# Designing a minibinder against a Caudoviricetes tail terminator

The target is the tail terminator from Caudoviricetes.

Target sequence: MAVEVDVVKEVTDRLVDVFGERGWVVSDQVPAELPVASLPLLVFTEQPGSEGVVPWNHQTGPLTEWLSLDLDLFGLDVLELKRAAREVTRVLYSLVRGQTSVVSVHTASSFARRPDWNDRVLRVGGEFDFEYRL

Starting binder sequence: MKSRVEIFLEALEELIKKMKDSKNPNLYFFDMIVILGEAKKVLSEEEKKELLGSSSFLKSLLEKYGLDIIAKQLPGVMKRVLLEQ

Predicted complex (target, then binder):
């Protein structure tokens, strides 16, 4: 039985390992009403993947695939959010050096202010592509 | 008669039991955070420390239900919410 690669879980585990002790919430969902007590909050949304490296004379399909994650950071202070965004980016790139399936990371869109969630909760977002080994 | 801490602890345990049967356990995790926020508002400092002392028990319950990602986060979130000024 082949072991299926779960890159989203690998990325989530790394983010939780780094930020969980600091009390951050890392989630694949945002509730309809966002509790202030859940901040800082990092939310990821998976985007459709694409083929990676395909051997020109192989019949098994690609050796790697790409996954895109859209990331939102929510908080109450813009300077803290910008600082956190830089940390998150650095942690995502560290996946290539870790014990993960990730072989490369690409910043599709750097973290930048997005429209605020509401009049209290600020938001920065970015998009990252992960090439991973099958 | 249940103490205030026991009332909050039971509410948190009930949410964890709901996570077990849910396809979206993070939504219940946000409900737990709401409950922790209410506990911060009403509990004394001593009671907050008592509730935080149950974090390892709640973490173990989450692990028993296969909710490892939430389990890793729970102690840090409880400490931040209950003890953060």

All structures and binding changes here come from computational modelling, and none is measured.

Step 1. For Phe30 to Leu on the binder, predicted binding is far lower than for the starting design. From helix 2, Phe30 packs against the target's Val25, Ser27, Pro31, Pro35, Ser38 and Leu41. The leucine variant cannot be placed on the target with confidence, perhaps because its smaller side chain cannot span this patch.

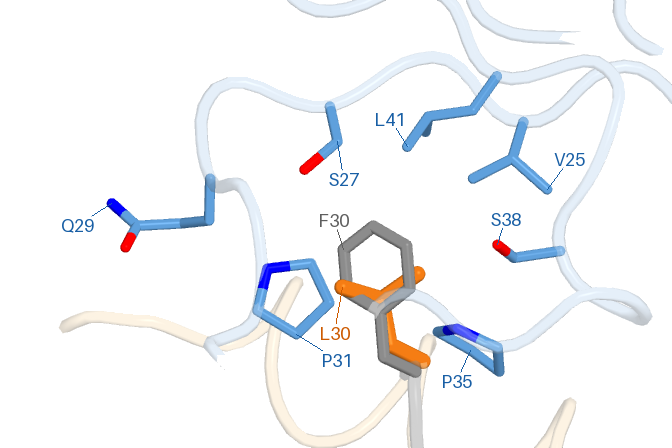
Binder Phe30 to Leu near target Val25, Pro31 and Leu41, with the old side chain gray, the new one orange and target residues blue. Only one of the repeated predictions is pictured each time, with dashes for its possible hydrogen bonds; a bond that most other predictions lack is treated as absent in the text.

Step 2. Phe30 to Trp on the binder: predicted binding is sharply down against the running best, still the starting design. Tryptophan keeps most of the contacts but loses the target's Pro35, while binder Asn24 and Leu27 stop packing against target Gln29, and binder Asn26 against target Ser27. The larger ring probably unsettles its neighbours.

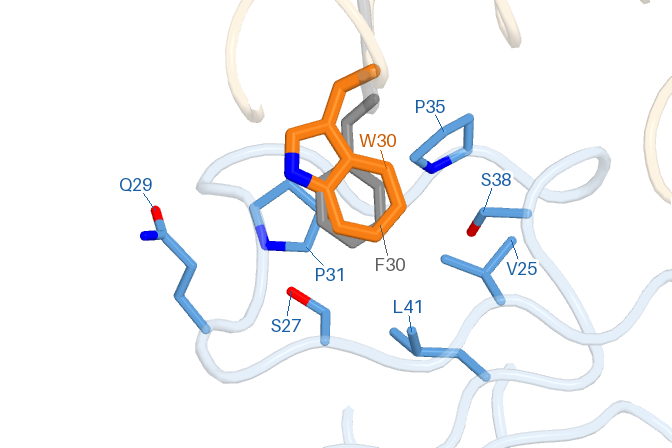
Binder Phe30 to Trp near target Ser27, Gln29 and Pro35.

Step 3. For the Val77 to Ala variant, the modelled affinity declines. Val77, in binder helix 4, rests against the target's Gly23, which alanine only grazes. A new contact between binder Gln85 and target Ala37 does not compensate. Glycine has no side chain, so the binder likely has to supply the bulk here.

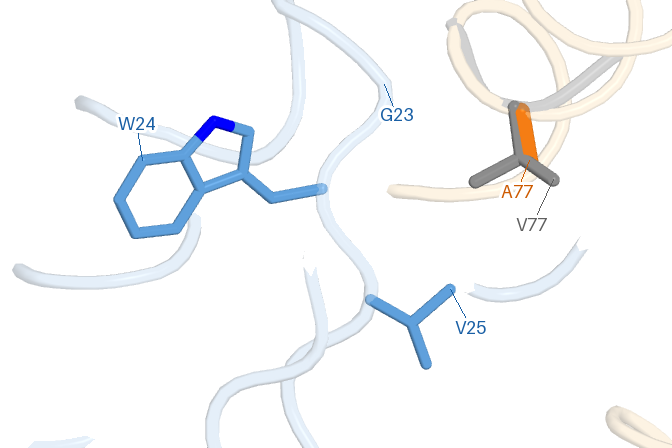
Binder Val77 to Ala near target Gly23, Trp24 and Val25.

Step 4. With Gln73 to Met on the binder, predicted affinity increases relative to the running best. Gln73, in helix 4, packs against the target's Val16 and Val26 and hydrogen-bonds to the Val26 backbone. Methionine gives up that bond but touches both valines and adds target Val25, which binder Ile33 now also reaches. A flexible, nonpolar chain seems to suit this valine cluster. Met73 is carried forward.

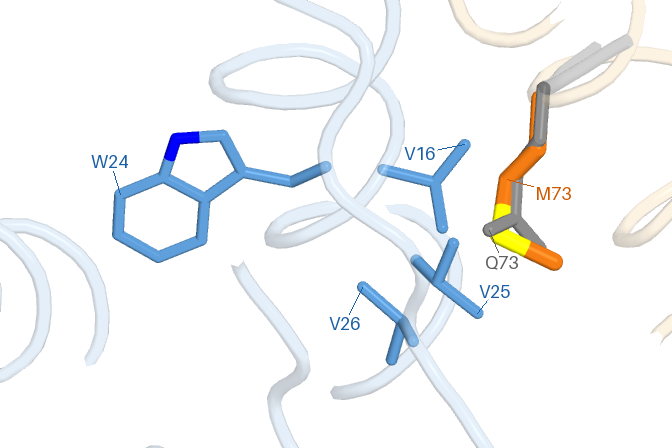
Binder Gln73 to Met near target Val16, Val25 and Val26.

Step 5. For Ile33 to Val, computed binding is about steady. In binder helix 2, the shorter side chain keeps the target's Ala37 and Ser38 but loses Val25, while binder Ile69 picks up target Val16. The contact between position 33 and Val25 appears dispensable. The running best keeps Ile33.

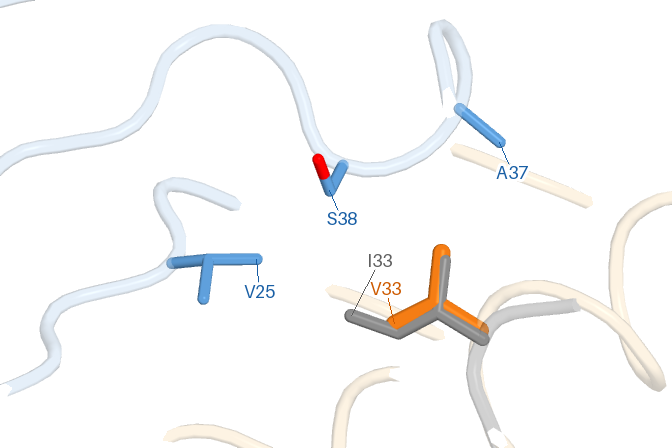
Binder Ile33 to Val near target Val25, Ala37 and Ser38.

Step 6. Asn24 to Ser on the binder: predicted binding is essentially flat against the running best. Asn24, in a loop, both packs against and hydrogen-bonds to the target's Gln29. Serine keeps only the hydrogen bond, suggesting that the packing adds little. Asn24 stays.

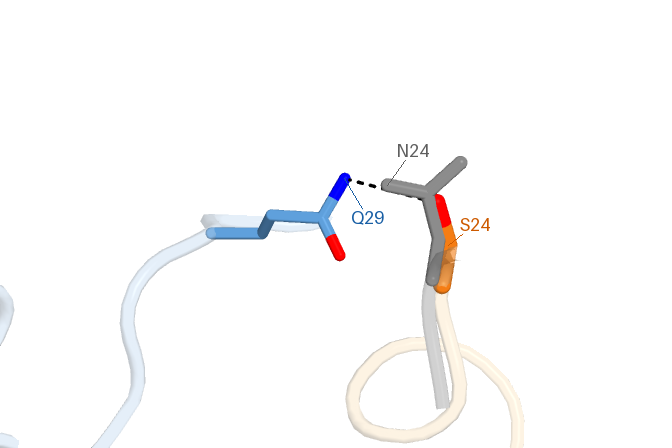
Binder Asn24 to Ser beside target Gln29.

Step 7. For the Arg80 to Leu variant, the expected affinity declines steeply. From binder helix 4, Arg80 hydrogen-bonds to the backbone of the target's Gly23, Ala37 and Leu39, and packs against Gly23 and Pro40. A leucine side chain cannot form such bonds, which may be why the model finds no reliable placement for this variant.

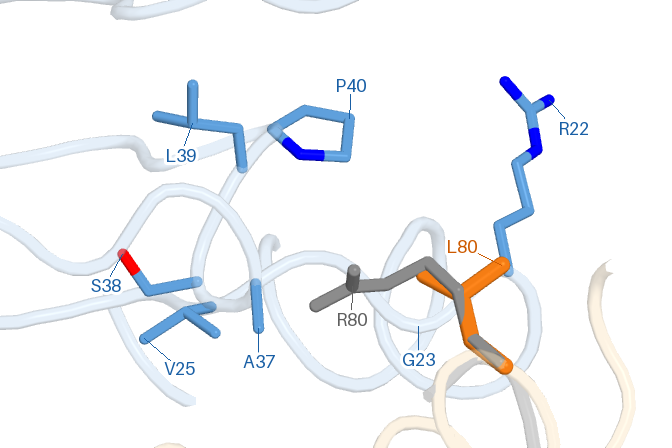
Binder Arg80 to Leu, overlaid on the earlier design's pose, near target Gly23, Ala37 and Leu39.

Step 8. With Asn24 to Asp on the binder, modelled affinity roughly matches the running best. Aspartate has much the same shape as asparagine and preserves both the hydrogen bond and the packing with the target's Gln29. The added negative charge seems to make little difference, and Asn24 is retained.

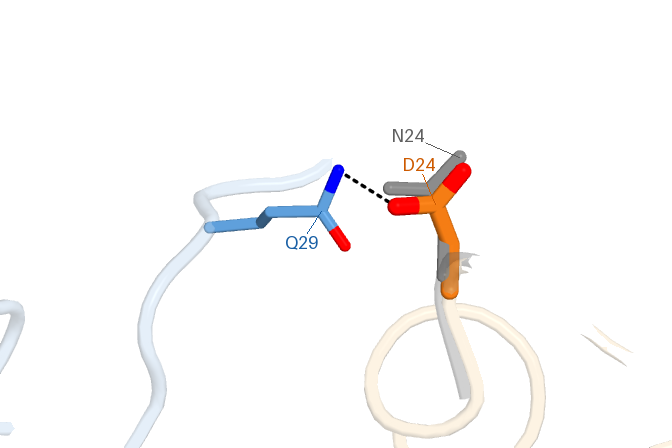
Binder Asn24 to Asp beside target Gln29.

Step 9. For Phe30 to Gln, predicted binding is much lower. Of the target residues around the ring, glutamine touches only Pro31. Binder Asn24, Asn26 and Phe29 also lose their packing against target Gln29, Ser27 and Val25, respectively. A slender polar chain is probably a poor replacement for a ring on this largely nonpolar surface.

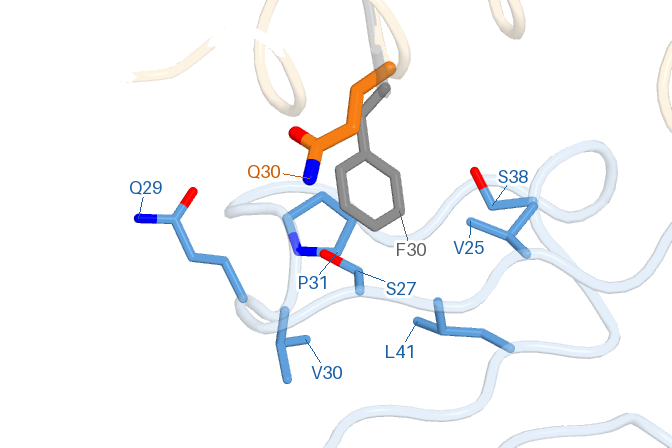
Binder Phe30 to Gln near target Val25, Ser27 and Pro31.

Step 10. Ile33 to His on the binder: computed binding is far down against the running best. Histidine touches the same target residues as isoleucine, Val25, Ala37 and Ser38. Elsewhere, binder Phe30 gains target Leu34 and binder Ile69 loses target Asp13. These small shifts do not explain so large a drop, though a rigid, polar ring may fit poorly here.

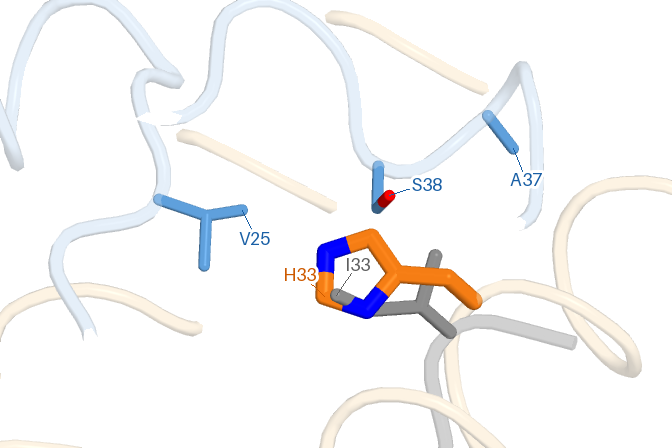
Binder Ile33 to His near target Val25, Ala37 and Ser38.

Step 11. For the Met73 to Ile variant, the predicted affinity falls heavily. Isoleucine keeps the target's Val16 and Val26 but misses Val25, and binder Ile69 comes away from target Thr12 and Asp13. Being nonpolar is apparently not enough. Methionine and glutamine are both long and unbranched near the backbone, whereas isoleucine's early branch may disturb how helix 4 sits.

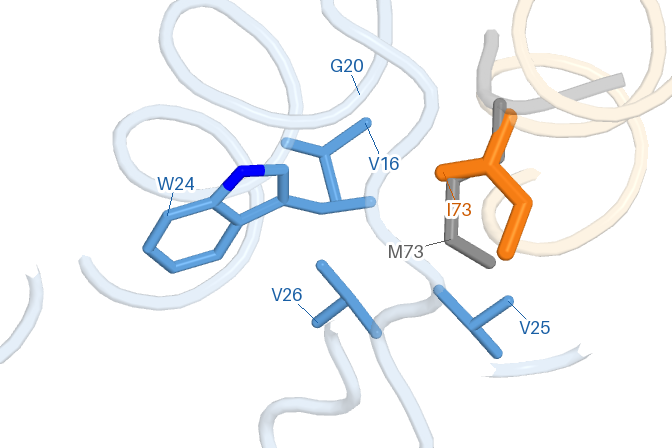
Binder Met73 to Ile near target Val16, Val25 and Val26.

Step 12. With Arg80 to Trp on the binder, modelled affinity decreases greatly relative to the running best. Tryptophan still packs against the target's Gly23 and Pro40, but of the backbone hydrogen bonds only the one to Leu39 survives. Binder Asn26, Ile33 and Ile69 also lose some packing. Bulk with a single donor seems unable to replace arginine's multi-pronged guanidinium group.

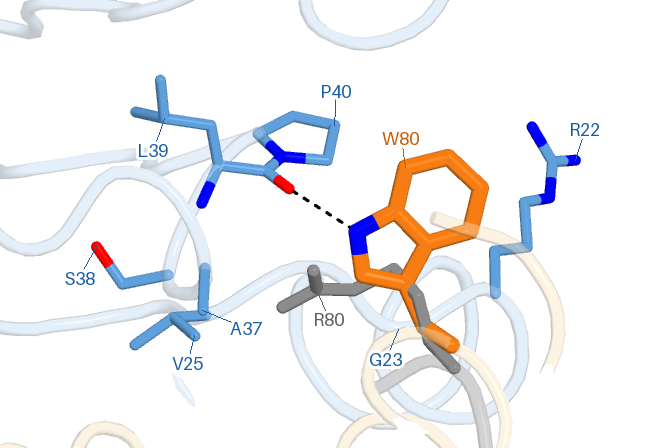
Binder Arg80 to Trp near target Gly23, Leu39 and Pro40.

Step 13. For Arg80 to Thr, expected binding is far lower. Threonine merely brushes the target's Arg22 and Gly23 and makes none of the backbone hydrogen bonds. Binder Phe30 also loses target Pro35 and Ser38, and binder Ile33 loses target Val25. Although polar, threonine is presumably too short to reach arginine's partners.

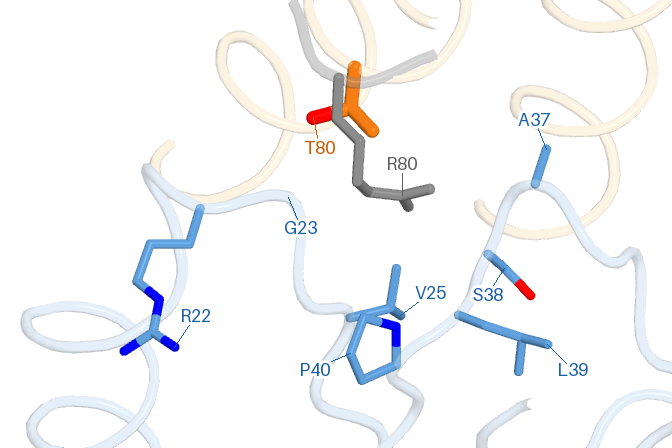
Binder Arg80 to Thr near target Arg22, Gly23 and Leu39.

Step 14. Gly76 to Ile on the binder: predicted binding is steeply down against the running best. Gly76, in helix 4, makes only glancing contact with the target's Gly20, Glu21 and Gly23. Isoleucine packs against Glu21, but binder Val77, Arg80 and Ile33 lose target Gly23, Pro40 and Val25, respectively. The added bulk likely props the helix away from the target.

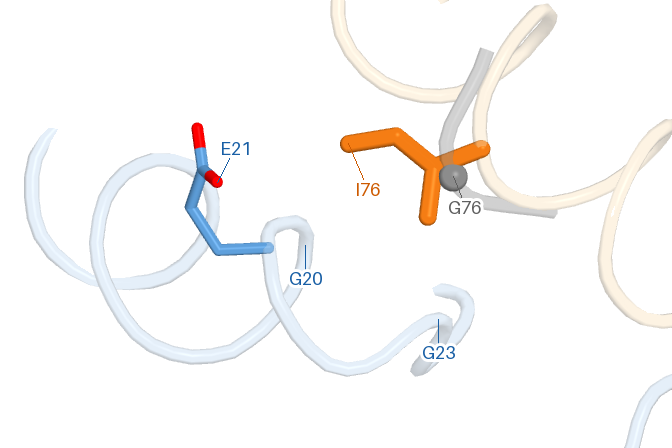
Binder Gly76 to Ile near target Gly20, Glu21 and Gly23.

Step 15. For the Ile69 to Gln variant, the computed affinity improves. Ile69, in binder helix 4, packs against the target's polar Thr12 and Asp13. Glutamine hydrogen-bonds to both and packs against Val16 as well. Giving these polar groups a partner seems to outweigh two losses: the salt bridge from binder Lys72 to target Asp13, and the contact of binder Ile33 with target Val25. Gln69 joins Met73 in the running best.

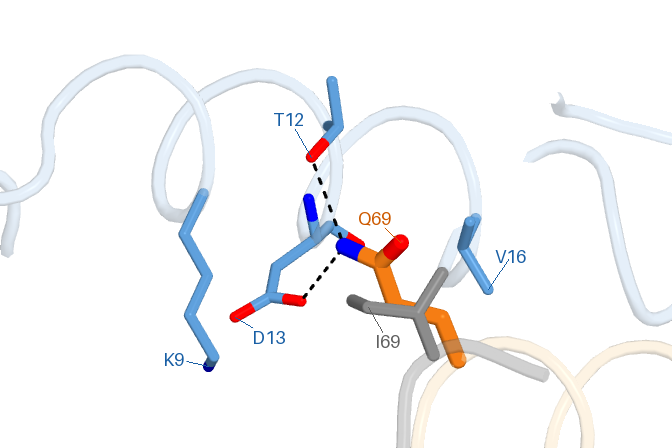
Binder Ile69 to Gln near target Thr12, Asp13 and Val16.

Step 16. With Phe30 to Val on the binder, predicted affinity decreases sharply relative to the running best. Valine reaches only the target's Pro31 and Pro35, and binder Leu27 loses its own contact with Pro31. Taken with leucine, tryptophan and glutamine, this suggests that the site closely matches the size and flat shape of a phenyl ring.

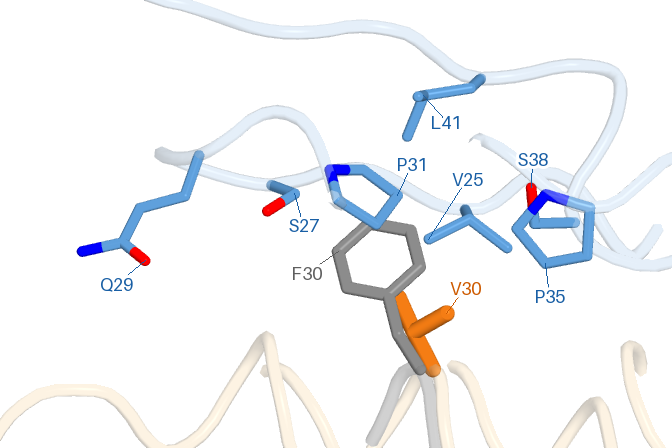
Binder Phe30 to Val near target Pro31, Pro35 and Leu41.

Step 17. For Arg80 to Met, modelled binding is much lower. Methionine packs against the target's Gly23 but loses Pro40 and all the backbone hydrogen bonds. Together with leucine, tryptophan and threonine, it implies that this position needs both length and several hydrogen-bond donors.

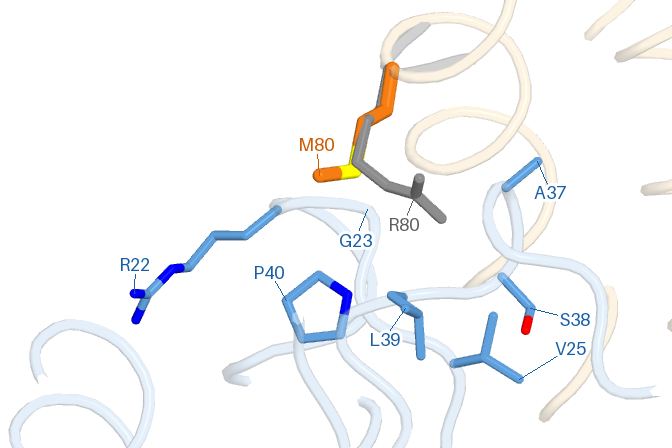
Binder Arg80 to Met near target Gly23, Ala37 and Pro40.

Step 18. Ile33 to Asp on the binder: predicted binding is down against the running best. Aspartate keeps the packing against the target's Ala37 and Ser38 and adds a hydrogen bond to Ser38, while binder Phe30 gains target Leu34. The contacts alone do not account for the decline. The cost of partly burying a charge may outweigh the new bond.

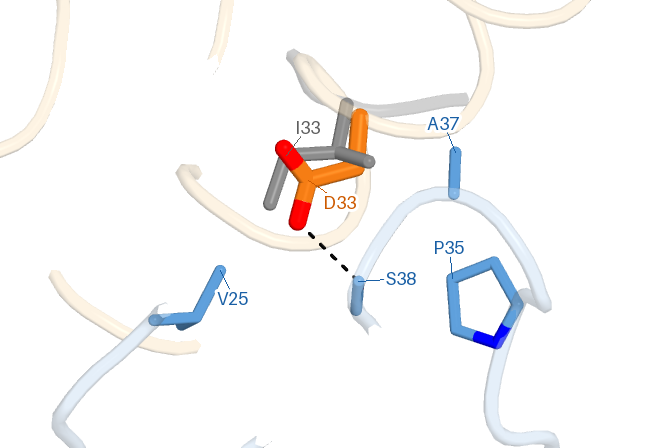
Binder Ile33 to Asp near target Pro35, Ala37 and Ser38.

The best design overall is the one from step 15, carrying Gln73 to Met and Ile69 to Gln. It is predicted to bind far better than the starting design, and its interface is modelled with confidence.

Final binder sequence: MKSRVEIFLEALEELIKKMKDSKNPNLYFFDMIVILGEAKKVLSEEEKKELLGSSSFLKSLLEKYGLDQIAKMLPGVMKRVLLEQ

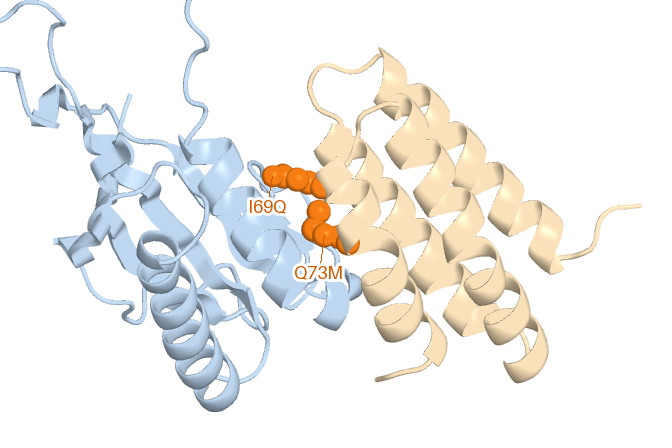
The whole final complex, with the target pale blue, the binder pale orange and the side chains that differ from the start as orange spheres.

Against this target, the predictions favor two anchors on the binder: Phe30, filling the patch around the target's Val25, Pro31, Pro35 and Leu41, and Arg80, bonding to the backbone of the target's Gly23, Ala37 and Leu39. Every replacement tried at either anchor brings a large predicted loss.

Along helix 4, the predictions favor a long, flexible, nonpolar methionine at 73 against the target's valines, and a hydrogen-bonding glutamine at 69 facing the target's Thr12 and Asp13. They also favor keeping Gly76 small and keeping valine's bulk at 77. Binder position 33 suits an aliphatic isoleucine or valine, while position 24 accepts asparagine, serine or aspartate, each bonding to the target's Gln29. Beyond changes to the anchors, the substitutions to avoid are a branched isoleucine at 73 or 76, a smaller alanine at 77, and a polar ring or negative charge at 33.